The target is a carrier domain-containing protein from Pectobacteriaceae.

Target sequence: MADIINDLITIITSELESLGLDEHRINLVLSGRELYGFSGILDSVKLVELIAGLNDRIEKITGKNIDLFERMDNEFFGNFSNINALSHYLAESIQHAPL

Starting nanobody, numbered sequentially along the chain: EVQLVESGGGVVQPGGSLRLSCAASGFTVSDYAMYWYRQAAGIERELIASIMDDGTTEYVDSVKGRFTISRDNSENTMYLQMNSLRAEDTGLYYCARAAIAGIYNPGAGPRGSDYWGQGTLVTVSS

Here is the predicted structure of the unmutated complex.
């Protein structure tokens, strides 16, 4: 389980780089900086781009049908508050997704 | 840092044998699905053999019975034993690690594995 979380953190940071975040901002996120929220490093446009990019990468990696957008409720956005919360959310999503 | 280094390629006659090695660092080989791909000139990399974290192995039909994938956890190294080599086996051979521990996607192309070696060349010719 710890290896899966570390692997997902690597995937998330790779996606953040592809969205244009520089090394400094990625290091802030790795140190606990809020991803999305009042003090978050991402605006709503970047958040949607992150969700879409992660959905695509995870489906390619796992072969599973992951639809991160279908689960958008109030608690959903808490999953994007920081990188550790997001990594655990993705791990649970992979575990429960249909092949 | 995750690294994969292939070795053991060379020139061999048809019917001959080679053993390829994939030395891994930065992770434990038994925690991940691991793969061998090959690439002939002018075509995309082709998955030929896989070994899952639980030790289960899979092969494409064209190598089944001739190639054997294995690993040595004490050396953190994966191997591909290639017997009864044919001219069509000529190409660059790559080892690869699955992107996520314990996850296997048999339908994944090259982008389903985040970590690749540099390749080792196998030439089967008389």
């Amino acid at each position: 389980m710890a290896d899966i979380i570390n692997d997902l953190i690597t995937i998330i940071t790779s996606e953040l780089e592809s969205l244009g975040l520089d090394e400094h901002r990625i290091n802030l996120v790795l140190s606990g900086r809020e991803l999305y929220g009042f003090s978050g490093i991402l605006d709503s446009v970047k958040l949607v781009e992150l969700i879409a990019g992660l959905n695509d990468r995870i489906e390619k990696i796992t072969g599973k049908n992951i639809d991160l957008f279908e689960r958008m409720d109030n608690e959903f956005f808490g999953n994007f508050s920081n990188i550790n919360a997001l990594s655990h959310y993705l791990a649970e999503s992979i575990q429960h997704a249909p092949l | 840092e995750v690294q994969l280094v292939e070795s053991g390629g060379g020139v061999v006659q048809p019917g001959g044998s080679l053993r390829l090695s994939c030395a891994a660092s930065g992770f434990t080989v038994s925690d991940y699905a691991m793969y061998w791909y090959r690439q002939a000139a002018g075509i995309e990399r082709e998955l030929i053999a896989s070994i899952m974290d639980d030790g289960t192995t899979e092969y494409v039909d064209s190598v089944k019975g001739r190639f054997t994938i294995s690993r040595d956890n004490s050396e953190n190294t994966m191997y591909l034993q290639m017997n009864s080599l044919r001219a069509e086996d000529t190409g660059l051979y790559y080892c690869a690690r699955a992107a996520i521990a314990g996850i296997y996607n048999p339908g994944a192309g090259p982008r389903g594995s985040d970590y690749w070696g540099q390749g080792t060349l196998v030439t089967v010719s008389s």

All structures and changes in binding described here are computational predictions, and none has been confirmed by measurement.

## Mutant 1: Y115V

Y115V, in CDR3 of the binder, is predicted to have a neutral influence on binding. Y115 only grazes target T10, and valine makes no lasting contact with the target. The aromatic ring apparently contributes little here. The starting design remains the baseline, the best design so far, on which each new mutant is built and against which it is judged.

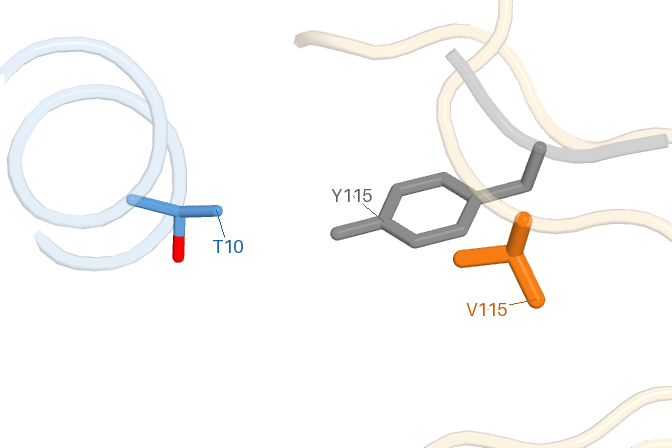
Y115V beside target T10, with the old side chain in gray, the new one in orange and the target in blue. The close-ups each come from a single predicted structure, whose polar contacts are dashed; a bond that most other predictions lack is treated as absent in the text.

## Mutant 2: N105S

For the N105S mutant, predicted affinity falls relative to the baseline. In CDR3, N105 hydrogen-bonds to the backbone of target K60 and rests against target T62, at the end of a helix. The mutant cannot be placed reliably on the target, so its contacts are unknown. Serine can also form hydrogen bonds, but may be too short to reach this backbone. N105 stays.

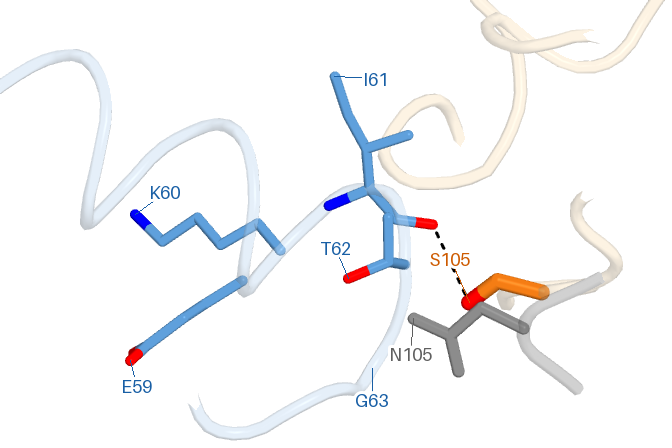
N105S with the target stretch from E59 to G63.

## Mutant 3: I100L and A108P

Adding I100L and A108P to CDR3 should make binding much weaker. Binder I100 nestles among target I4, D7, I11 and I61, a mostly hydrophobic patch, while A108 merely brushes target K60. No dependable model of the mutant complex emerges. Leucine branches differently from isoleucine and may fit poorly, or proline may distort the loop. The two effects cannot be separated, and neither substitution is kept.

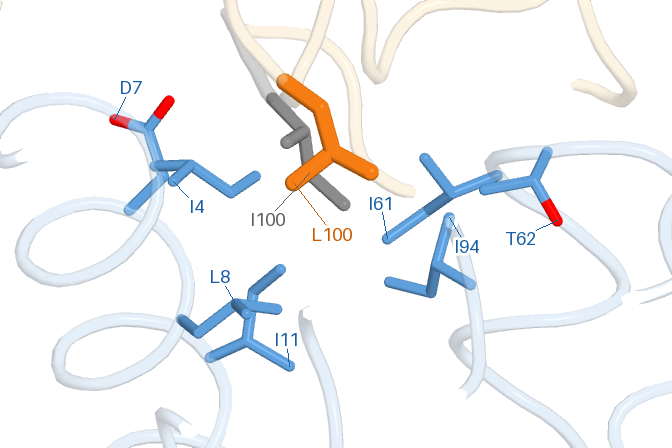
I100L among target residues including I4, D7, I11 and I61.

## Mutant 4: I100S and N105Y

Together, the I100S and N105Y substitutions greatly reduce predicted affinity. The binding geometry becomes uncertain, so only the old contacts offer guidance. Serine offers little hydrophobic surface to the target isoleucines around position 100, and tyrosine puts a large ring where a small amide meets the backbone of target K60. Either could be costly, and the baseline is unchanged.

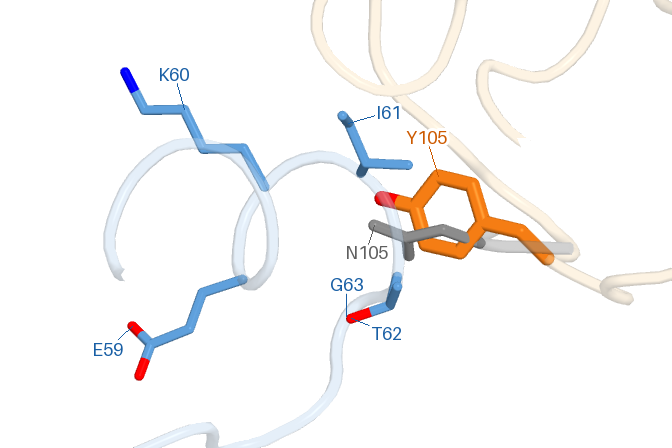
N105Y, overlaid on the baseline pose, beside target E59 to G63.

## Mutant 5: G112W

The G112W mutant shows far poorer binding in the prediction. G112, in CDR3, lies just within reach of target K60 and I61, and with tryptophan there the binder finds no convincing placement. A light contact need not mean spare room: the indole may crowd the target helix, or the loop may need the flexibility of glycine. G112 is retained.

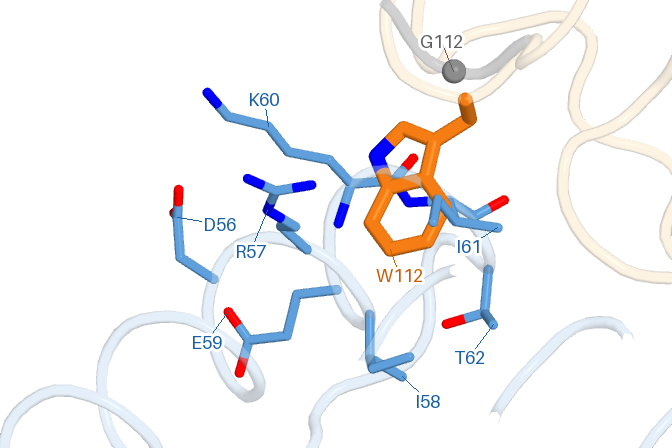
G112W, overlaid on the baseline pose, with target D56 to T62.

## Mutant 6: D31E

It would seem from the modelling that D31E leaves affinity about where it was. D31, in CDR1, sits near target D3, bringing two negative charges together. Glutamate is one methylene longer, but carries the same charge and remains close to D3. Any repulsion presumably persists, and the substitution is not adopted.

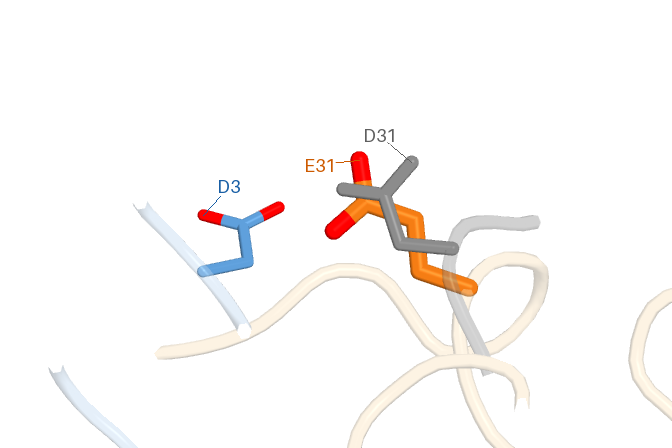
D31E next to target D3.

## Mutant 7: I103T

I103T, within CDR3, is predicted to disfavor binding. Binder I103 lies against target T62, while the position of the mutant on the target is unresolved. Threonine keeps the beta branch of isoleucine but is smaller and more polar, which suggests that this contact depends on nonpolar bulk. I103 stays.

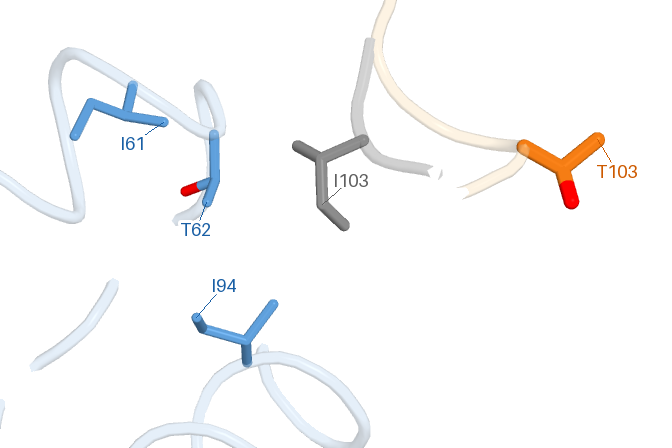
I103T, overlaid on the baseline pose, near target I61, T62 and I94.

## Mutant 8: I100H

For the I100H mutant, computed affinity falls steeply. The model gives no trustworthy arrangement to compare with the fit of I100 against target I4, D7, I11 and I61. A flat, polar imidazole is probably a poor partner for these mainly aliphatic neighbors. Because this substitution is made alone, it shows that position 100 is sensitive in its own right. The baseline keeps isoleucine.

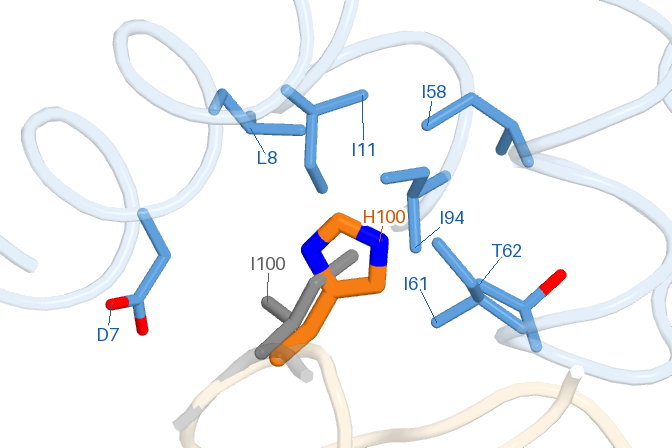
I100H, overlaid on the baseline pose, among target residues including D7, I11, I58 and I61.

## Mutant 9: S113D

Adding S113D to the binder is expected to make binding tighter. S113, in CDR3, has no stable contact with the target, whereas aspartate forms a salt bridge with target R57 and also leans on target I61. The likely benefit is that a previously unengaged position now supplies a complementary charge at the edge of the hydrophobic patch. This mutant becomes the baseline.

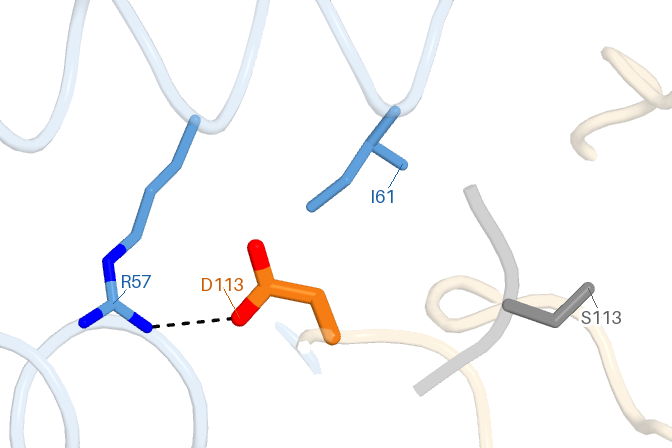
S113D with target R57 and I61, the previous binder overlaid on the new pose.

## Mutant 10: R97S

The R97S substitution sharply reduces predicted affinity. R97, at the base of CDR3, forms a salt bridge with target D7, and the serine mutant yields no reliable complex. Serine has neither the charge nor the reach of arginine. Since binder Y32 and A101 also gather around D7, the change may leave a partly enclosed carboxylate without a countercharge. R97 is kept.

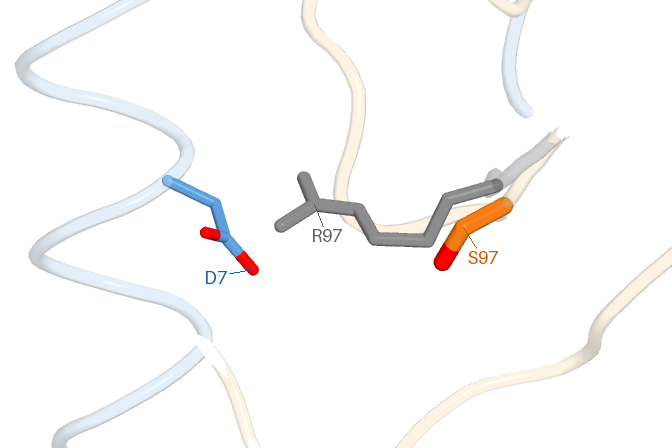
R97S, overlaid on the baseline pose, facing target D7.

## Mutant 11: R111D

The R111D mutant shows essentially unchanged binding in the model. In the current baseline, R111 of CDR3 only skims target K60, and aspartate makes no persistent target contact. Reversing a charge near a lysine might look attractive, but no salt bridge forms, which probably explains the difference from S113D. The substitution is not carried forward.

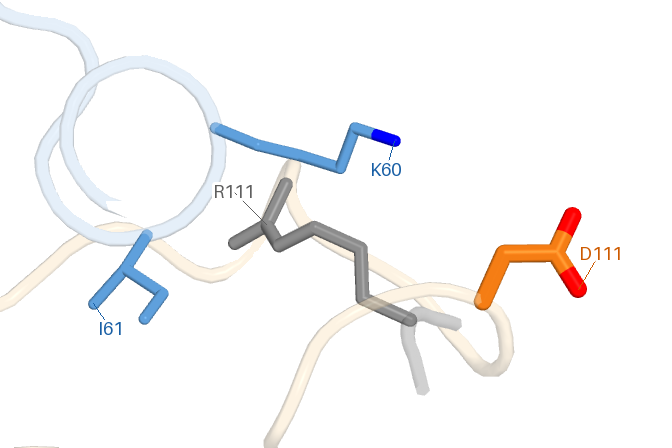
R111D near target K60 and I61.

## Mutant 12: A101E

It would seem that A101E leaves predicted affinity lower. This CDR3 residue hydrogen-bonds to target D7 through its backbone, and the bond survives with glutamate. Its neighbor I100, however, loses its packing against D7. A larger, negative side chain near the acidic target residues D3 and D7 may nudge the loop out of its close fit. A101 stays.

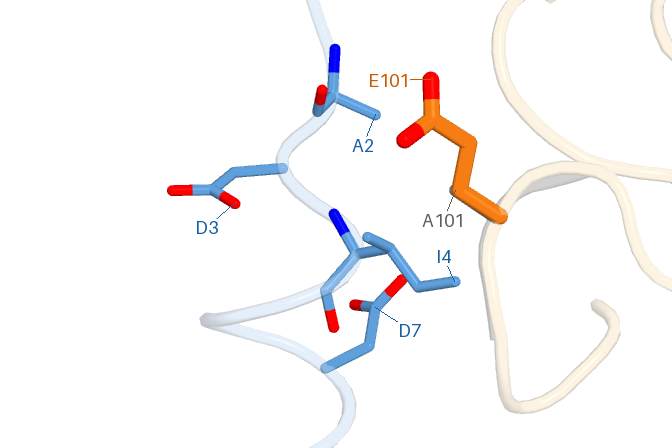
A101E with target A2, D3, I4 and D7.

## Mutant 13: N105M

N105M is predicted to strongly disfavor binding. In this baseline, binder N105 hydrogen-bonds to the backbone of target K60 and contacts both I61 and T62. Where the methionine mutant sits is uncertain. Its side chain cannot donate a hydrogen bond, and extra hydrophobic surface is apparently no replacement for the amide. The baseline stands.

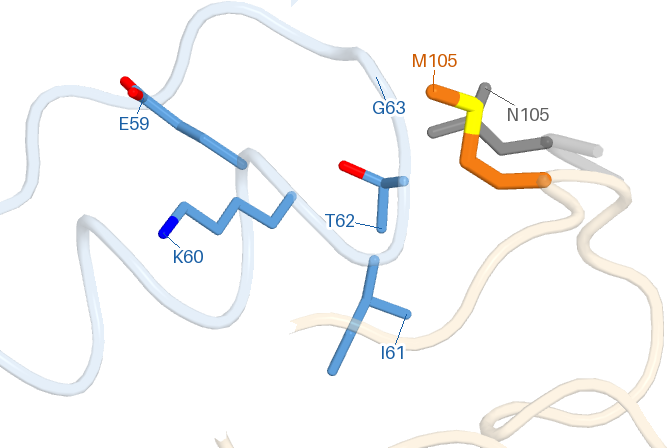
N105M alongside target E59 to G63.

## Mutant 14: Y32L and A108V

For the mutant carrying Y32L and A108V, modelled affinity falls far below the baseline. Y32, in CDR1, both hydrogen-bonds to target D7 and lies against it, while A108 has only a glancing contact with target K60. The new contacts cannot be established. Losing the tyrosine hydroxyl and ring is a plausible cause, but A108 is not tested alone, so valine may share the responsibility. Both substitutions are dropped.

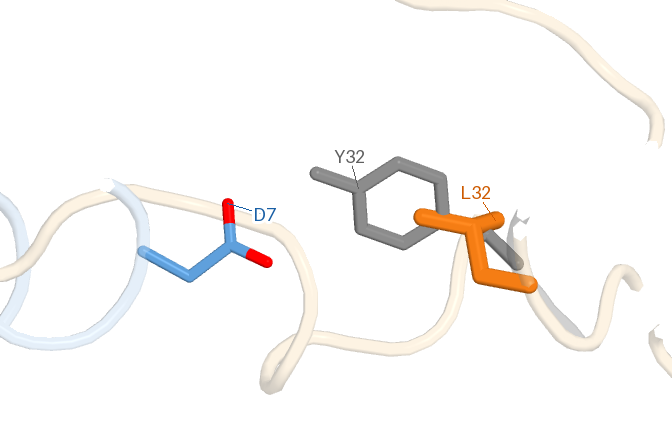
Y32L, overlaid on the baseline pose, beside target D7.

## Mutant 15: N105D

Adding N105D to the binder should, by prediction, make binding much weaker. Aspartate still touches target I61, but loses the hydrogen bond to the K60 backbone and the contact with T62. Elsewhere, binder D113 comes away from target I61, and binder R111 ends up near the like charge of target R57.

Aspartate has nearly the shape of asparagine but lacks its donor group, and the exposed carbonyls at the end of a helix tend to repel a negative charge. Taken with serine and methionine, this suggests that position 105 needs a hydrogen-bond donor of suitable length. N105 is retained.

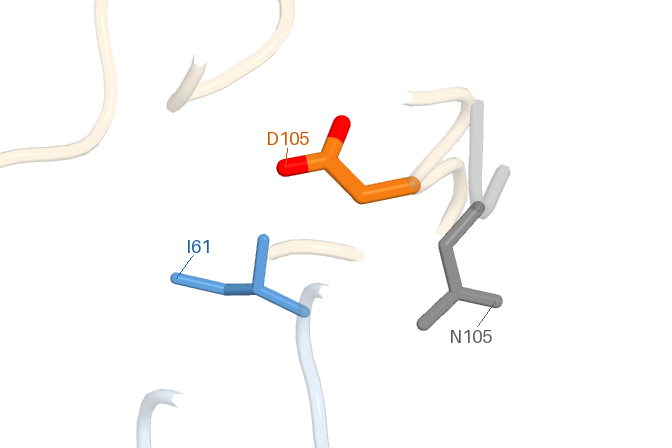
N105D with target I61, the previous binder overlaid on the new pose.

## Mutant 16: D31S and R111S

The paired D31S and R111S substitutions enhance predicted affinity. Where binder D31 faces the like charge of target D3, serine forms a hydrogen bond with it. Position 111 exchanges a faint contact with target K60 for an equally faint one with I61.

Turning a repulsion into a hydrogen bond is an appealing explanation, consistent with the neutral results of D31E and R111D. Neither serine is tested alone, however, so the gain belongs to the pair. Both join S113D in the new baseline.

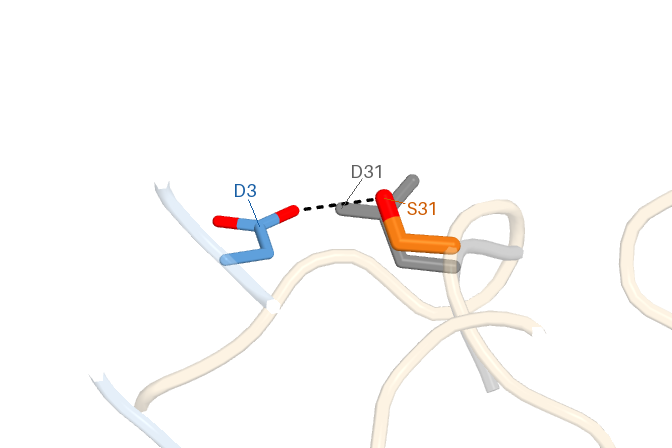
D31S next to target D3.

## Mutant 17: M52S

The M52S mutant shows better computed binding. This CDR2 position makes no sustained contact with the target as either methionine or serine, so direct contacts do not explain the result. Binder N105 does gain a hydrogen bond to the backbone of target I61. Perhaps the smaller side chain lets CDR3 settle differently. M52S is carried into the baseline.

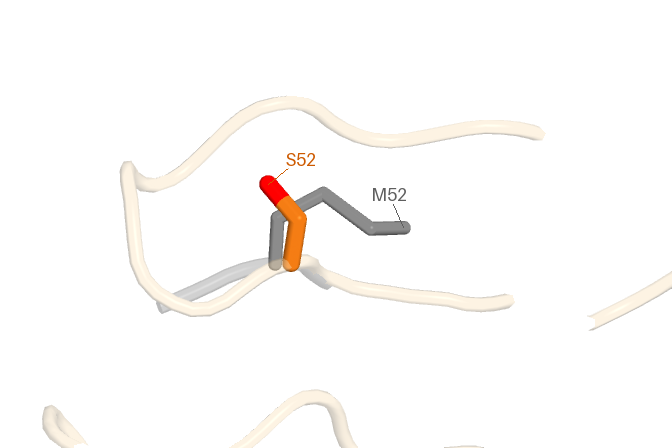
M52S, with no target residue close enough to be drawn.

## Mutant 18: R97S

Made again on the updated baseline, R97S would seem to leave predicted affinity far lower. The salt bridge to target D7 disappears, and serine finds no lasting partner on the target. The binder also shifts, and its I103 loses contact with target I61. The intervening substitutions evidently do not make up for this arginine, which may help hold the binder in register. R97 stays.

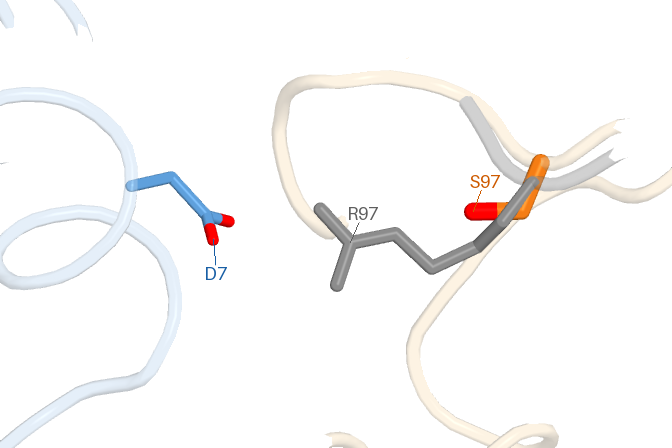
R97S facing target D7.

## What the target wants from a binder

The best design overall carries D31S, M52S, R111S and S113D. It is predicted to bind far better than the starting design, with moderate confidence in the modelled interface.

Final sequence: EVQLVESGGGVVQPGGSLRLSCAASGFTVSSYAMYWYRQAAGIERELIASISDDGTTEYVDSVKGRFTISRDNSENTMYLQMNSLRAEDTGLYYCARAAIAGIYNPGAGPSGDDYWGQGTLVTVSS

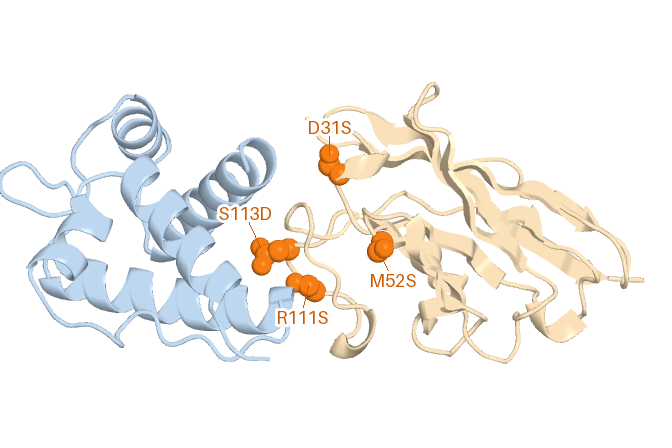
The whole final complex, with the target in pale blue, the binder in pale orange and the side chains that differ from the start as orange spheres.

The site is largely helical, with an acidic side at target D3 and D7, a hydrophobic patch around I11 and I61, and a basic side at R57 and K60. On the acidic side, the predictions favor surrounding D7 with the positive charge of binder R97, the hydroxyl and ring of Y32, and the backbone of a small residue at 101. They also favor serine at 31, where it hydrogen-bonds to target D3, at least in combination with serine at 111.

Over the hydrophobic patch, the preferred binder residues are aliphatic: I100 against target I11 and I61, and I103 against I61 and T62, with the untested A99 also touching I61. Toward the basic side, the models favor an asparagine at 105 for the backbone of target K60 and I61, and an aspartate at 113 for R57. Away from the contact surface, serine is preferred to methionine at 52.

The predictions argue against removing the charge at binder position 97, putting polar residues at 100 or 103, adding an acid at 101, replacing the amide at 105, or introducing a bulky ring at 112. Positions 111 and 115 appear more forgiving.